Lab notes: a minibinder on a bacterial dUTP nucleotidohydrolase

The surface covered by the binder is a patch of neighbouring strands and loops on deoxyuridine 5'-triphosphate nucleotidohydrolase from Bacteria, an enzyme that hydrolyses dUTP and so helps keep uracil out of DNA. The patch mixes greasy side chains with charged ones of both signs.

Target sequence: MDLEVLIIAQDGFEPIYAKPGDAGCDLRSTNELVIPAGERMLVHTGLKLAMPDGYVGLVHPRSGLAAKHGITVLNSPGTVDAGYRGEIMVTLLNTSAEDFHIEVGDRIAQLLFQKVERARFIAVNELPESSRGESGFGSSGRS

The binder is a 66-residue helical minibinder, and its second and fourth helices face the target.

Starting binder sequence: RSIAYRAAKEEILEDPDYASDFHLYFYQNRKKLSPEDYLFFAKLFAETGHEGFAAYILRELEKRLQ

Co-folded model of the target and the binder:
């Protein structure tokens, strides 16, 4: 069941799954900052990680911040490649009319891990037929 | 002075991440920065298209001067 992910994290900033069954673990801000109304900020988490090949990390907004404060992850889901060894950074966008204040240690996003396939592309001049085809042509409604 | 300003402006225009780092620096040092520093950052952000940062800094300067 458990995927092994190596991490380097500042003490107290290790990602944690808050509840059994949670899909994402919490990412926390290592800085106090403000995101003015309508602006975006690149937020540091102090986390570096190494996941196995064949996996991707996905940075999603927290639903509470989105619903209550209009805070989202601008490039959601933020894609973390298996080979990325830099700090996980979160681009937060404040869509509201109010300045949004972040304290050190605040949970600002969540991180999910999932399997991902690397495609090998085979160029062709024609694609195989399929029941869907390219038709938005209601195939079932045609008589 | 003008060289430092122009260099900072060029950095922000080249990479939006620099704007975020400059604003983080401002916020973290806001109590140590002079009113002249506030105006420097506000002008910098306004001229690089970061109107929300500029507006925030000017509001904070007004509070400080009261």
């Amino acid at each position: 069941m458990d995927l092994e992910v190596l991490i380097i994290a500042q003490d107290g900033f290790e990602p944690i799954y808050a509840k059994p069954g949670d899909a994402g673990c919490d990412l926390r801000s290592t800085n106090e900052l403000v995101i003015p109304a309508g602006e975006r900020m690149l937020v540091h988490t102090g986390l570096k990680l190494a996941m196995p090949d064949g996996y991707v990390g996905l940075v999603h907004p927290r639903s509470g911040l989105a619903a209550k404060h209009g805070i989202t992850v601008l490039n959601s889901p933020g894609t973390v490649d298996a080979g990325y060894r830099g700090e996980i950074m979160v681009t937060l966008l404040n869509t509201s009319a109010e300045d949004f204040h972040i304290e050190v240690g605040d949970r600002i996003a969540q991180l999910l891990f999932q399997k991902v396939e690397r495609a090998r592309f085979i160029a062709v001049n024609e694609l195989p037929e399929s029941s869907r085809g390219e038709s938005g042509f209601g195939s079932s409604g045609r008589s | 002075r003008s060289i430092a300003y122009r260099a900072a402006k060029e950095e922000i225009l080249e990479d939006p991440d620099y704007a975020s780092d400059f604003h983080l620096y401002f916020y973290q040092n806001r109590k140590k920065l002079s009113p002249e520093d506030y105006l420097f950052f506000a002008k910098l952000f306004a001229e690089t298209g970061h109107e929300g940062f500029a507006a925030y800094i000017l509001r904070e300067l007004e509070k400080r001067l009261q």

On the target, strand residues L33, V34, M41 and L42 offer greasy surface, as does P36 in a loop. Around them lie acidic E32, E39 and D99, basic R40, and the histidines H44 and H101. In the starting model, binder helix 2 laid D17, S20, H23, L24, Y27, Q28 and R30 on this patch, while helix 4 added G52, F53, Y56 and R59.

The structures and verdicts below are all computed estimates of interface quality, and no experiment stands behind them. Each round changed the current lead, which at first was the starting design.

1. Y27A, in the middle of helix 2, was predicted to be strongly harmful, so the starting design stayed the current lead. Y27 had packed on target E32, L33 and V34 and hydrogen-bonded to E32 and H101. A27 kept only a faint touch on E32, and binder F53 and Y56 lost their packing on M41 and D99. Alanine is probably too small to cover this patch.

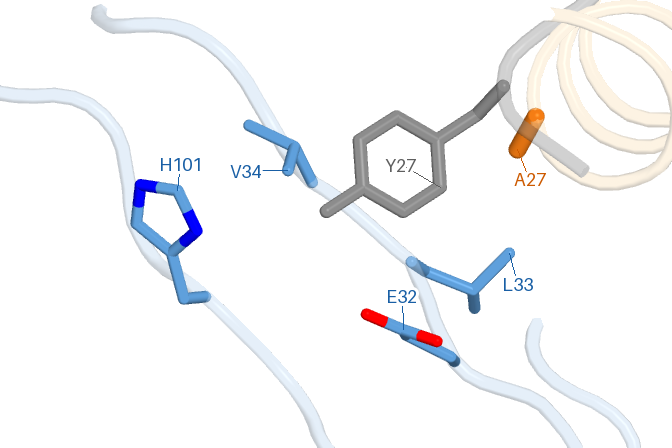
Close-up of Y27A, with the old side chain in gray, the new one in orange and target residues E32, L33, V34 and H101 in blue. Each close-up shows one of several predicted models, with close polar atoms joined by dashes; the text goes by what most predictions agree on, which may be fewer bonds.

2. D17N + Y27Q joined two mutations on helix 2, and the model expected them to be harmless; the lead did not change. N17 still packed on target L42, as D17 had. Q27 packed on V34 alone but hydrogen-bonded to its backbone. Elsewhere, H23 lost P36, R30 lost its salt bridge with E32, and Y56 lost D99. Glutamine's polar side chain may have offset some of the lost packing.

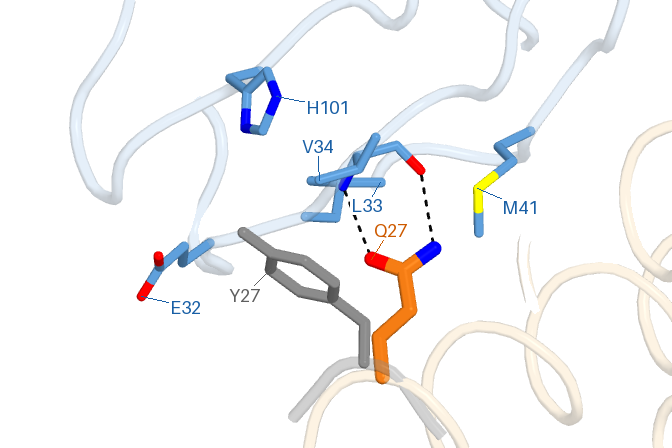
Close-up of Y27Q, one of the two mutations, with target residues E32, L33, V34, M41 and H101.

3. P16M + Y27F, also on helix 2, came out no more and no less likely to bind, by the model, and the starting design remained the lead. M16 packed on target R40, which P16 had only grazed. F27 kept the packing on E32, L33 and V34 without the tyrosine's hydrogen bonds to E32 and H101. The retained aromatic ring may explain why so little changed.

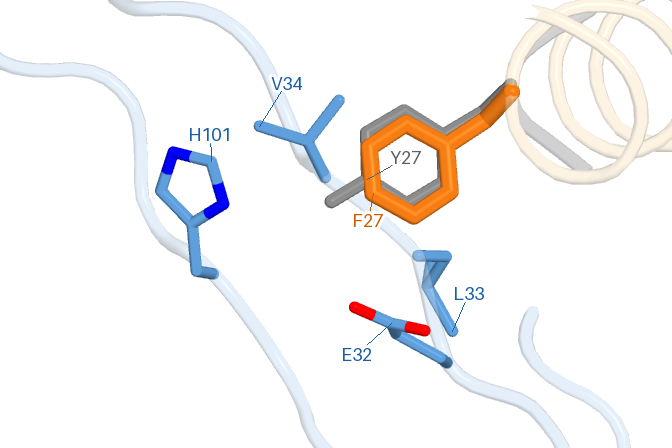
Close-up of Y27F, one of the two mutations, with target residues E32, L33, V34 and H101.

4. R30L + Y56T touched both helices and was expected to hurt badly; it was not carried forward. Before, R30 had paired with target E32, and Y56 had packed on V34, P36 and D99. The mutant could not be placed on the target with confidence, so its contacts cannot be read. Losing a charge and an aromatic ring together may be costly, but the pair does not show which loss mattered.

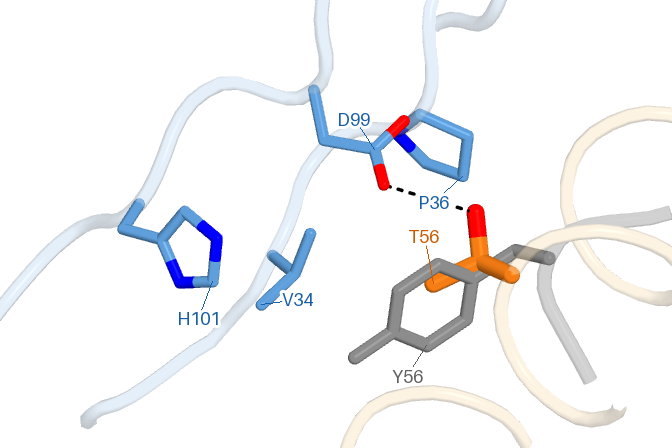
Close-up of Y56T, one of the two mutations, with target residues V34, P36, D99 and H101.

5. Y27F, now alone, was predicted to make no real difference, and the lead stood. F27 packed on target E32, L33 and V34 just as Y27 had, but lost the hydrogen bonds to E32 and H101. Binder L24 gained packing on L33. Here the aromatic ring seems to count for more than the hydroxyl.

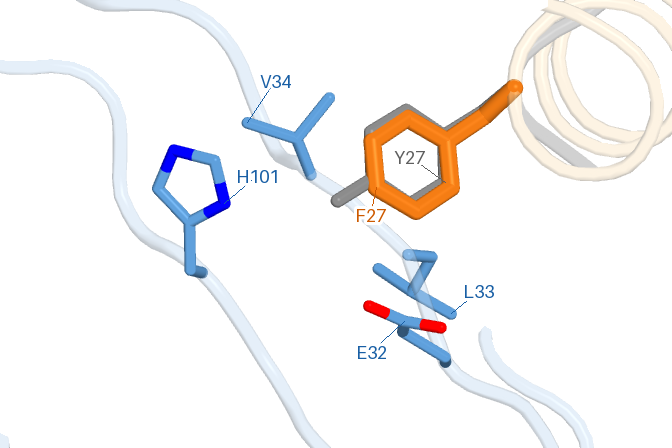
Close-up of Y27F as a single mutation, with target residues E32, L33, V34 and H101.

6. R59Y, on helix 4, was less likely to bind, by the model, and was set aside. R59 had formed a salt bridge with target D99; Y59 made no lasting contact with the target. Tyrosine carries no positive charge to answer the aspartate, which probably accounts for the loss.

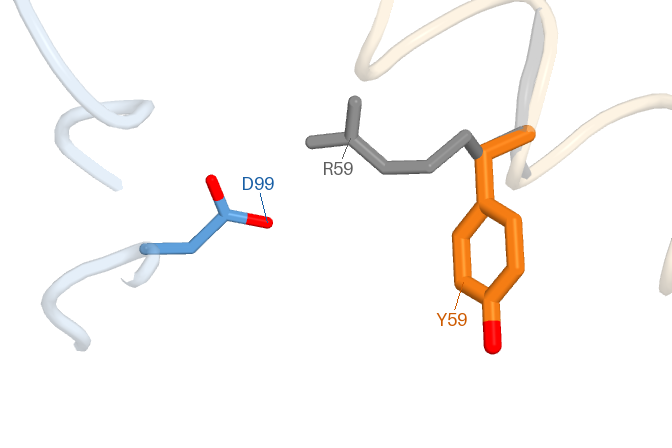
Close-up of R59Y, with target residue D99.

7. Y27V + Y56V replaced an aromatic residue on each helix, and the prediction was strongly harmful; the starting design was kept. The two tyrosines had covered target E32, L33 and V34 on one side and V34, P36 and D99 on the other. No trustworthy placement came back for the mutant. Valine offers much less surface than tyrosine, a likely handicap, though the two positions cannot be judged separately here.

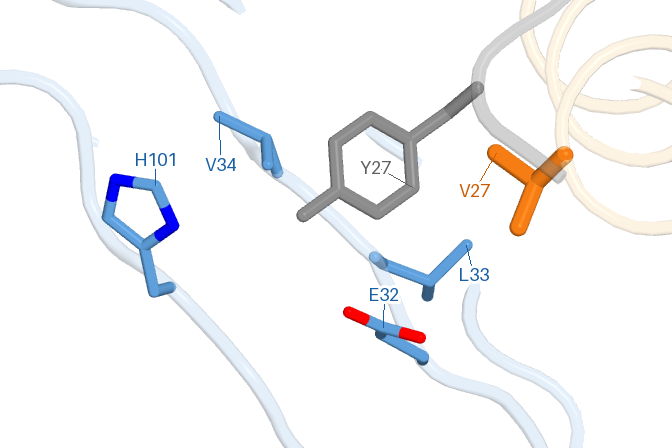
Close-up of Y27V, one of the two mutations, with target residues E32, L33, V34 and H101.

8. Y27P + F53M was also expected to hurt badly, and the lead was unchanged. F53, on helix 4, had packed on target P36, E39 and M41, with its backbone hydrogen-bonded to E39. The model gave no dependable pose to show what replaced these contacts or those of Y27. Proline tends to disrupt the middle of a helix, which may have contributed, but the share of F53M is unknown.

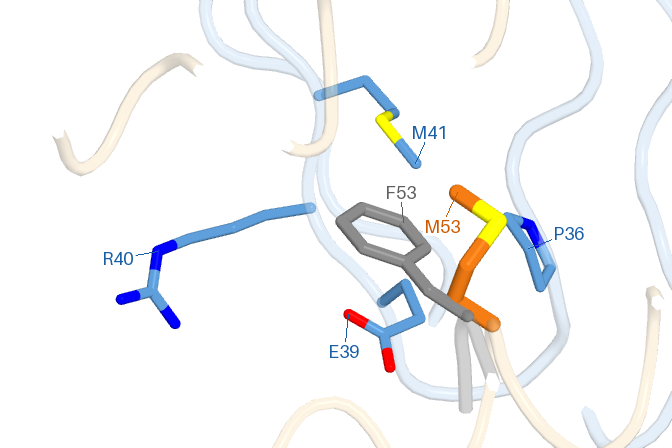
Close-up of F53M, one of the two mutations, with target residues P36, E39, R40 and M41.

9. Y27Q, without a partner this time, was predicted to be harmless, leaving the starting design in place. Q27 packed on target L33 and V34 and hydrogen-bonded to the V34 backbone. The packing on E32 and both tyrosine hydrogen bonds went, as did H23 on P36, the R30 salt bridge with E32, and Y56 on D99. The new polar contact may have made up for part of this.

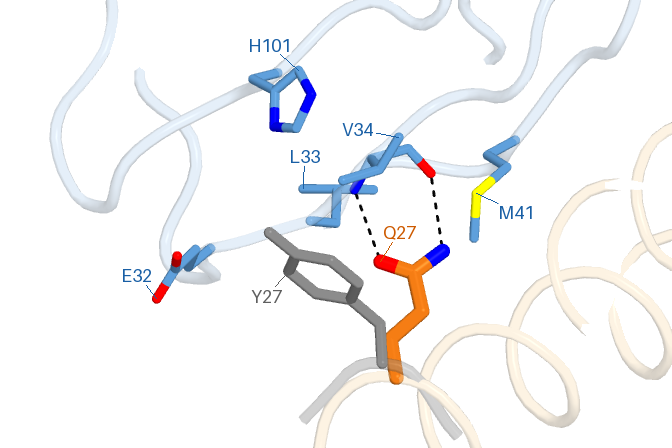
Close-up of Y27Q as a single mutation, with target residues E32, L33, V34, M41 and H101.

10. E51D, near the start of helix 4, left the predicted chance of binding about where it was, and the lead stayed put. Both E51 and D51 only brushed target E39. The swap shortens the side chain but keeps its negative charge, so a flat result is unsurprising.

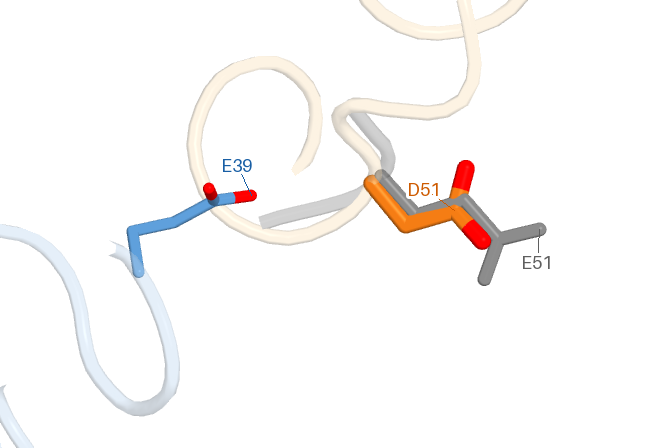
Close-up of E51D, with target residue E39.

11. D21E, on helix 2, was predicted to be helpful and became the current lead. D21 had merely grazed target H44, whereas E21 formed a hydrogen bond with it. Glutamate has the same charge as aspartate on a longer side chain, and that extra length probably made the contact possible.

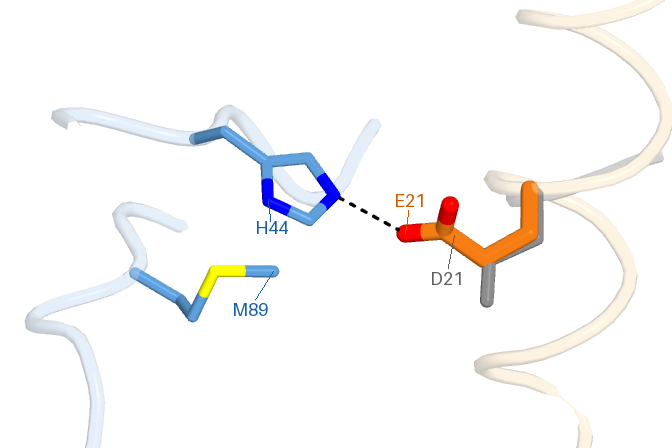
Close-up of D21E, with target residues H44 and M89.

12. P16D + D17T, at neighbouring positions on helix 2, was more likely to bind, by the model, and both mutations joined E21 in the lead. D16 formed a salt bridge with target R40, where P16 had no steady contact. T17 gave up D17's packing on L42, and H23 moved its packing from M41 to V34. The new pairing of opposite charges may have helped, but the two mutations were not separated.

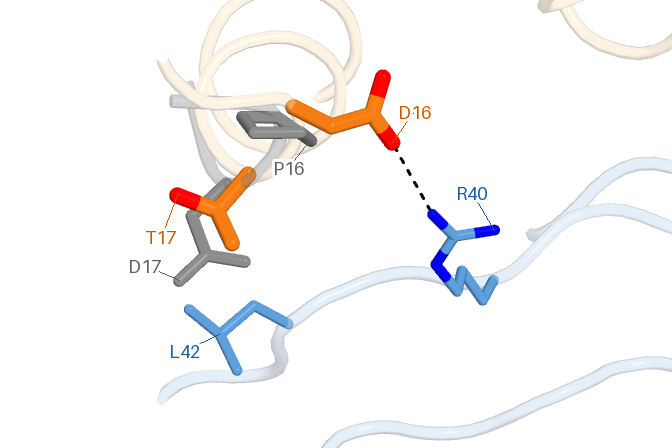
Close-up of P16D and D17T, with target residues R40 and L42.

13. Y27Q was tried again on this newer lead and was now expected to hurt, so Y27 stayed. Q27 again packed on target L33 and V34 and bonded to the V34 backbone, while contacts with E32 and H101 disappeared. T17 gained L42, but H23 lost V34, R30 lost E32 and Y56 lost D99. Much the same losses had been harmless in the starting design, and the contacts do not explain the difference.

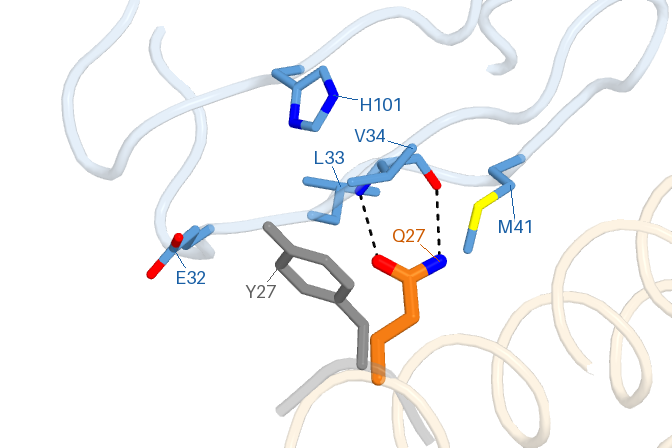
Close-up of Y27Q on the newer lead, with target residues E32, L33, V34, M41 and H101.

14. L24D, on helix 2, was predicted to be harmful and was dropped. L24 had packed on target N31; D24 made only faint contacts with N31, E32, L33 and M41. H23 gained M41 and Q28 gained a bond to the E32 backbone, but E21 lost H44, Y27 lost H101 and Q28 lost N31. A negative charge probably suits this spot poorly, with acidic E32 close by.

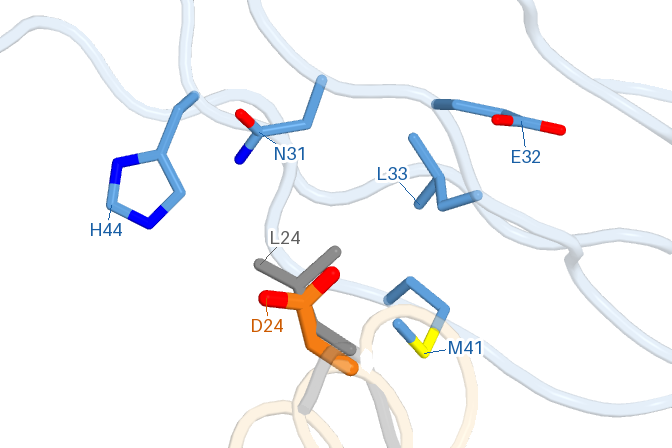
Close-up of L24D, with target residues N31, E32, L33, M41 and H44.

15. F53Y + Y56L, both on helix 4, looked less likely to bind, by the model, and the lead was retained. Y53 kept target P36 and E39 but lost M41, and its side chain bonded to the R40 backbone in place of F53's own backbone bond to E39. L56 kept V34 and P36 but lost D99. T17 gained L42; H23 gained M41 and a bond to the V34 backbone, but lost its packing on V34 and P36; Y27 lost H101. Leucine lacks an aromatic ring, which may matter at 56, though the pair leaves this open.

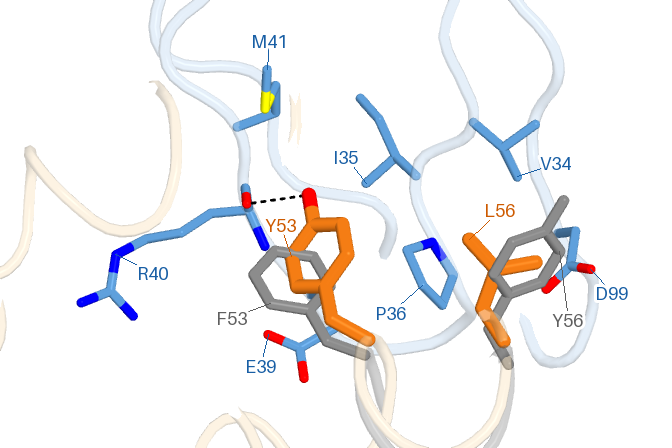
Close-up of F53Y and Y56L, with target residues V34, I35, P36, E39, R40, M41 and D99.

16. Y27P + E51A was expected to be severely harmful, and neither mutation was kept. The lead's Y27 had covered target E32, L33 and V34, while E51 had barely met E39. The mutant had no reliable pose, so no new contacts can be described. A proline within helix 2 is a plausible cause, but E51A was not tested alone.

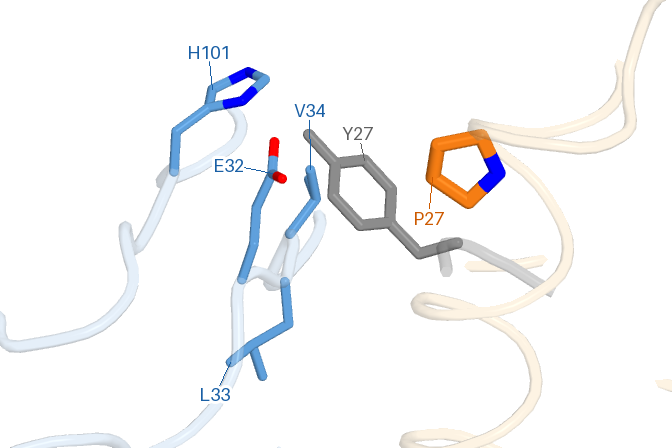
Close-up of Y27P, one of the two mutations, with target residues E32, L33, V34 and H101.

17. E51P + Y56F, on helix 4, was predicted to be helpful, and both mutations entered the current lead. P51 touched target E39 as lightly as E51 had, and F56 held all of Y56's packing on V34, P36 and D99. H23 gained M41, while Y27 lost its hydrogen bond to H101. Removing a negative charge near acidic E39 may have helped, but these small changes in contact do not settle it, nor do they divide the credit.

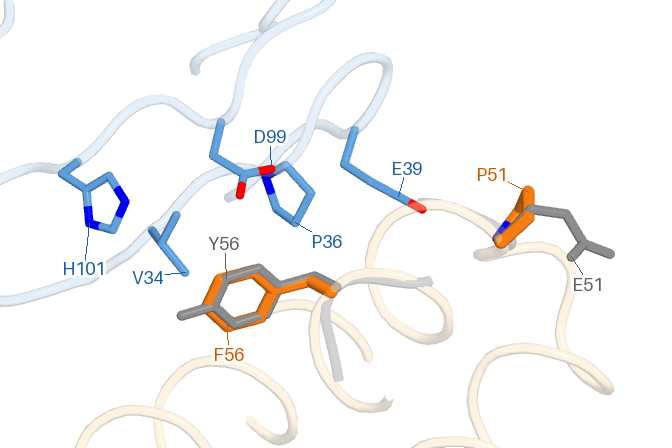
Close-up of E51P and Y56F, with target residues V34, P36, E39, D99 and H101.

18. H50Y, in the loop just before helix 4, was predicted to be strongly harmful, so H50 was kept. H50 had both packed on and hydrogen-bonded to target E39. Y50 packed on E39 and R40 but lost that hydrogen bond. S20 exchanged M41 for L42, and L24 gained L33. Since packing was not obviously poorer, the lost polar contact with acidic E39 is the likelier reason.

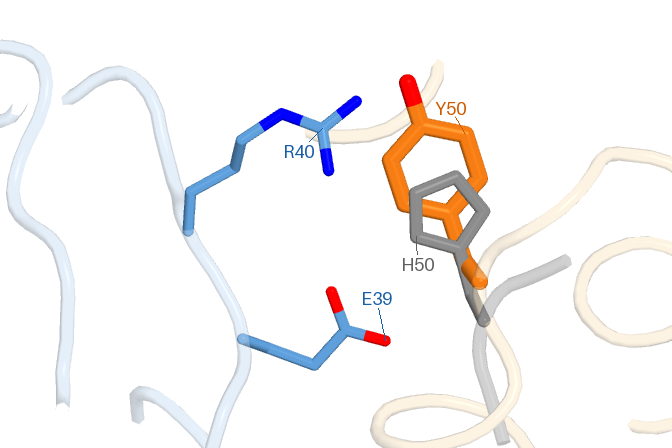
Close-up of H50Y, with target residues E39 and R40.

The overall best was therefore the lead from round 17, carrying P16D, D17T, D21E, E51P and Y56F. By the model it was far more likely to bind than the starting design, and its interface was predicted with confidence.

Final binder sequence: RSIAYRAAKEEILEDDTYASEFHLYFYQNRKKLSPEDYLFFAKLFAETGHPGFAAFILRELEKRLQ

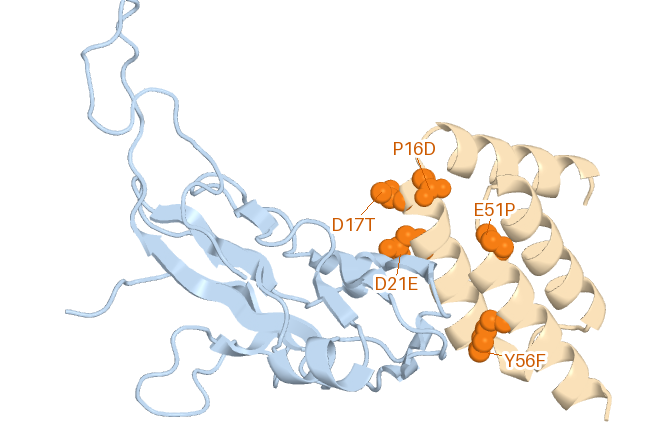
The whole final complex, with the target in pale blue, the binder in pale orange and the side chains that differ from the start as orange spheres.

What this target wants from a binder

The predictions favor an aromatic residue at binder position 27, over target E32, L33 and V34. Phenylalanine matched tyrosine in the starting design, alanine was far worse, and glutamine was tolerated at first but not in the later lead. Position 56 also appears to want an aromatic ring, over V34, P36 and D99: phenylalanine was in a helpful pair, while threonine, valine and leucine appeared only in harmful ones. F53 is worth keeping, although its replacements were never tested alone.

Charge should answer charge. Arginine at 59 suits target D99, and aspartate at 16 probably suits R40, though it arrived together with D17T. Glutamate at 21 reaches H44, and histidine at 50 suits E39 better than tyrosine does. R30 pairs with E32, but its own importance remains unclear.

Position 24 favors greasy leucine over aspartate. Positions 17 and 51 seem more forgiving, with proline at 51 part of a helpful pair. The things to avoid are a small residue at 27, a negative charge at 24, the loss of the positive charge at 59 and, more tentatively, proline in the middle of helix 2.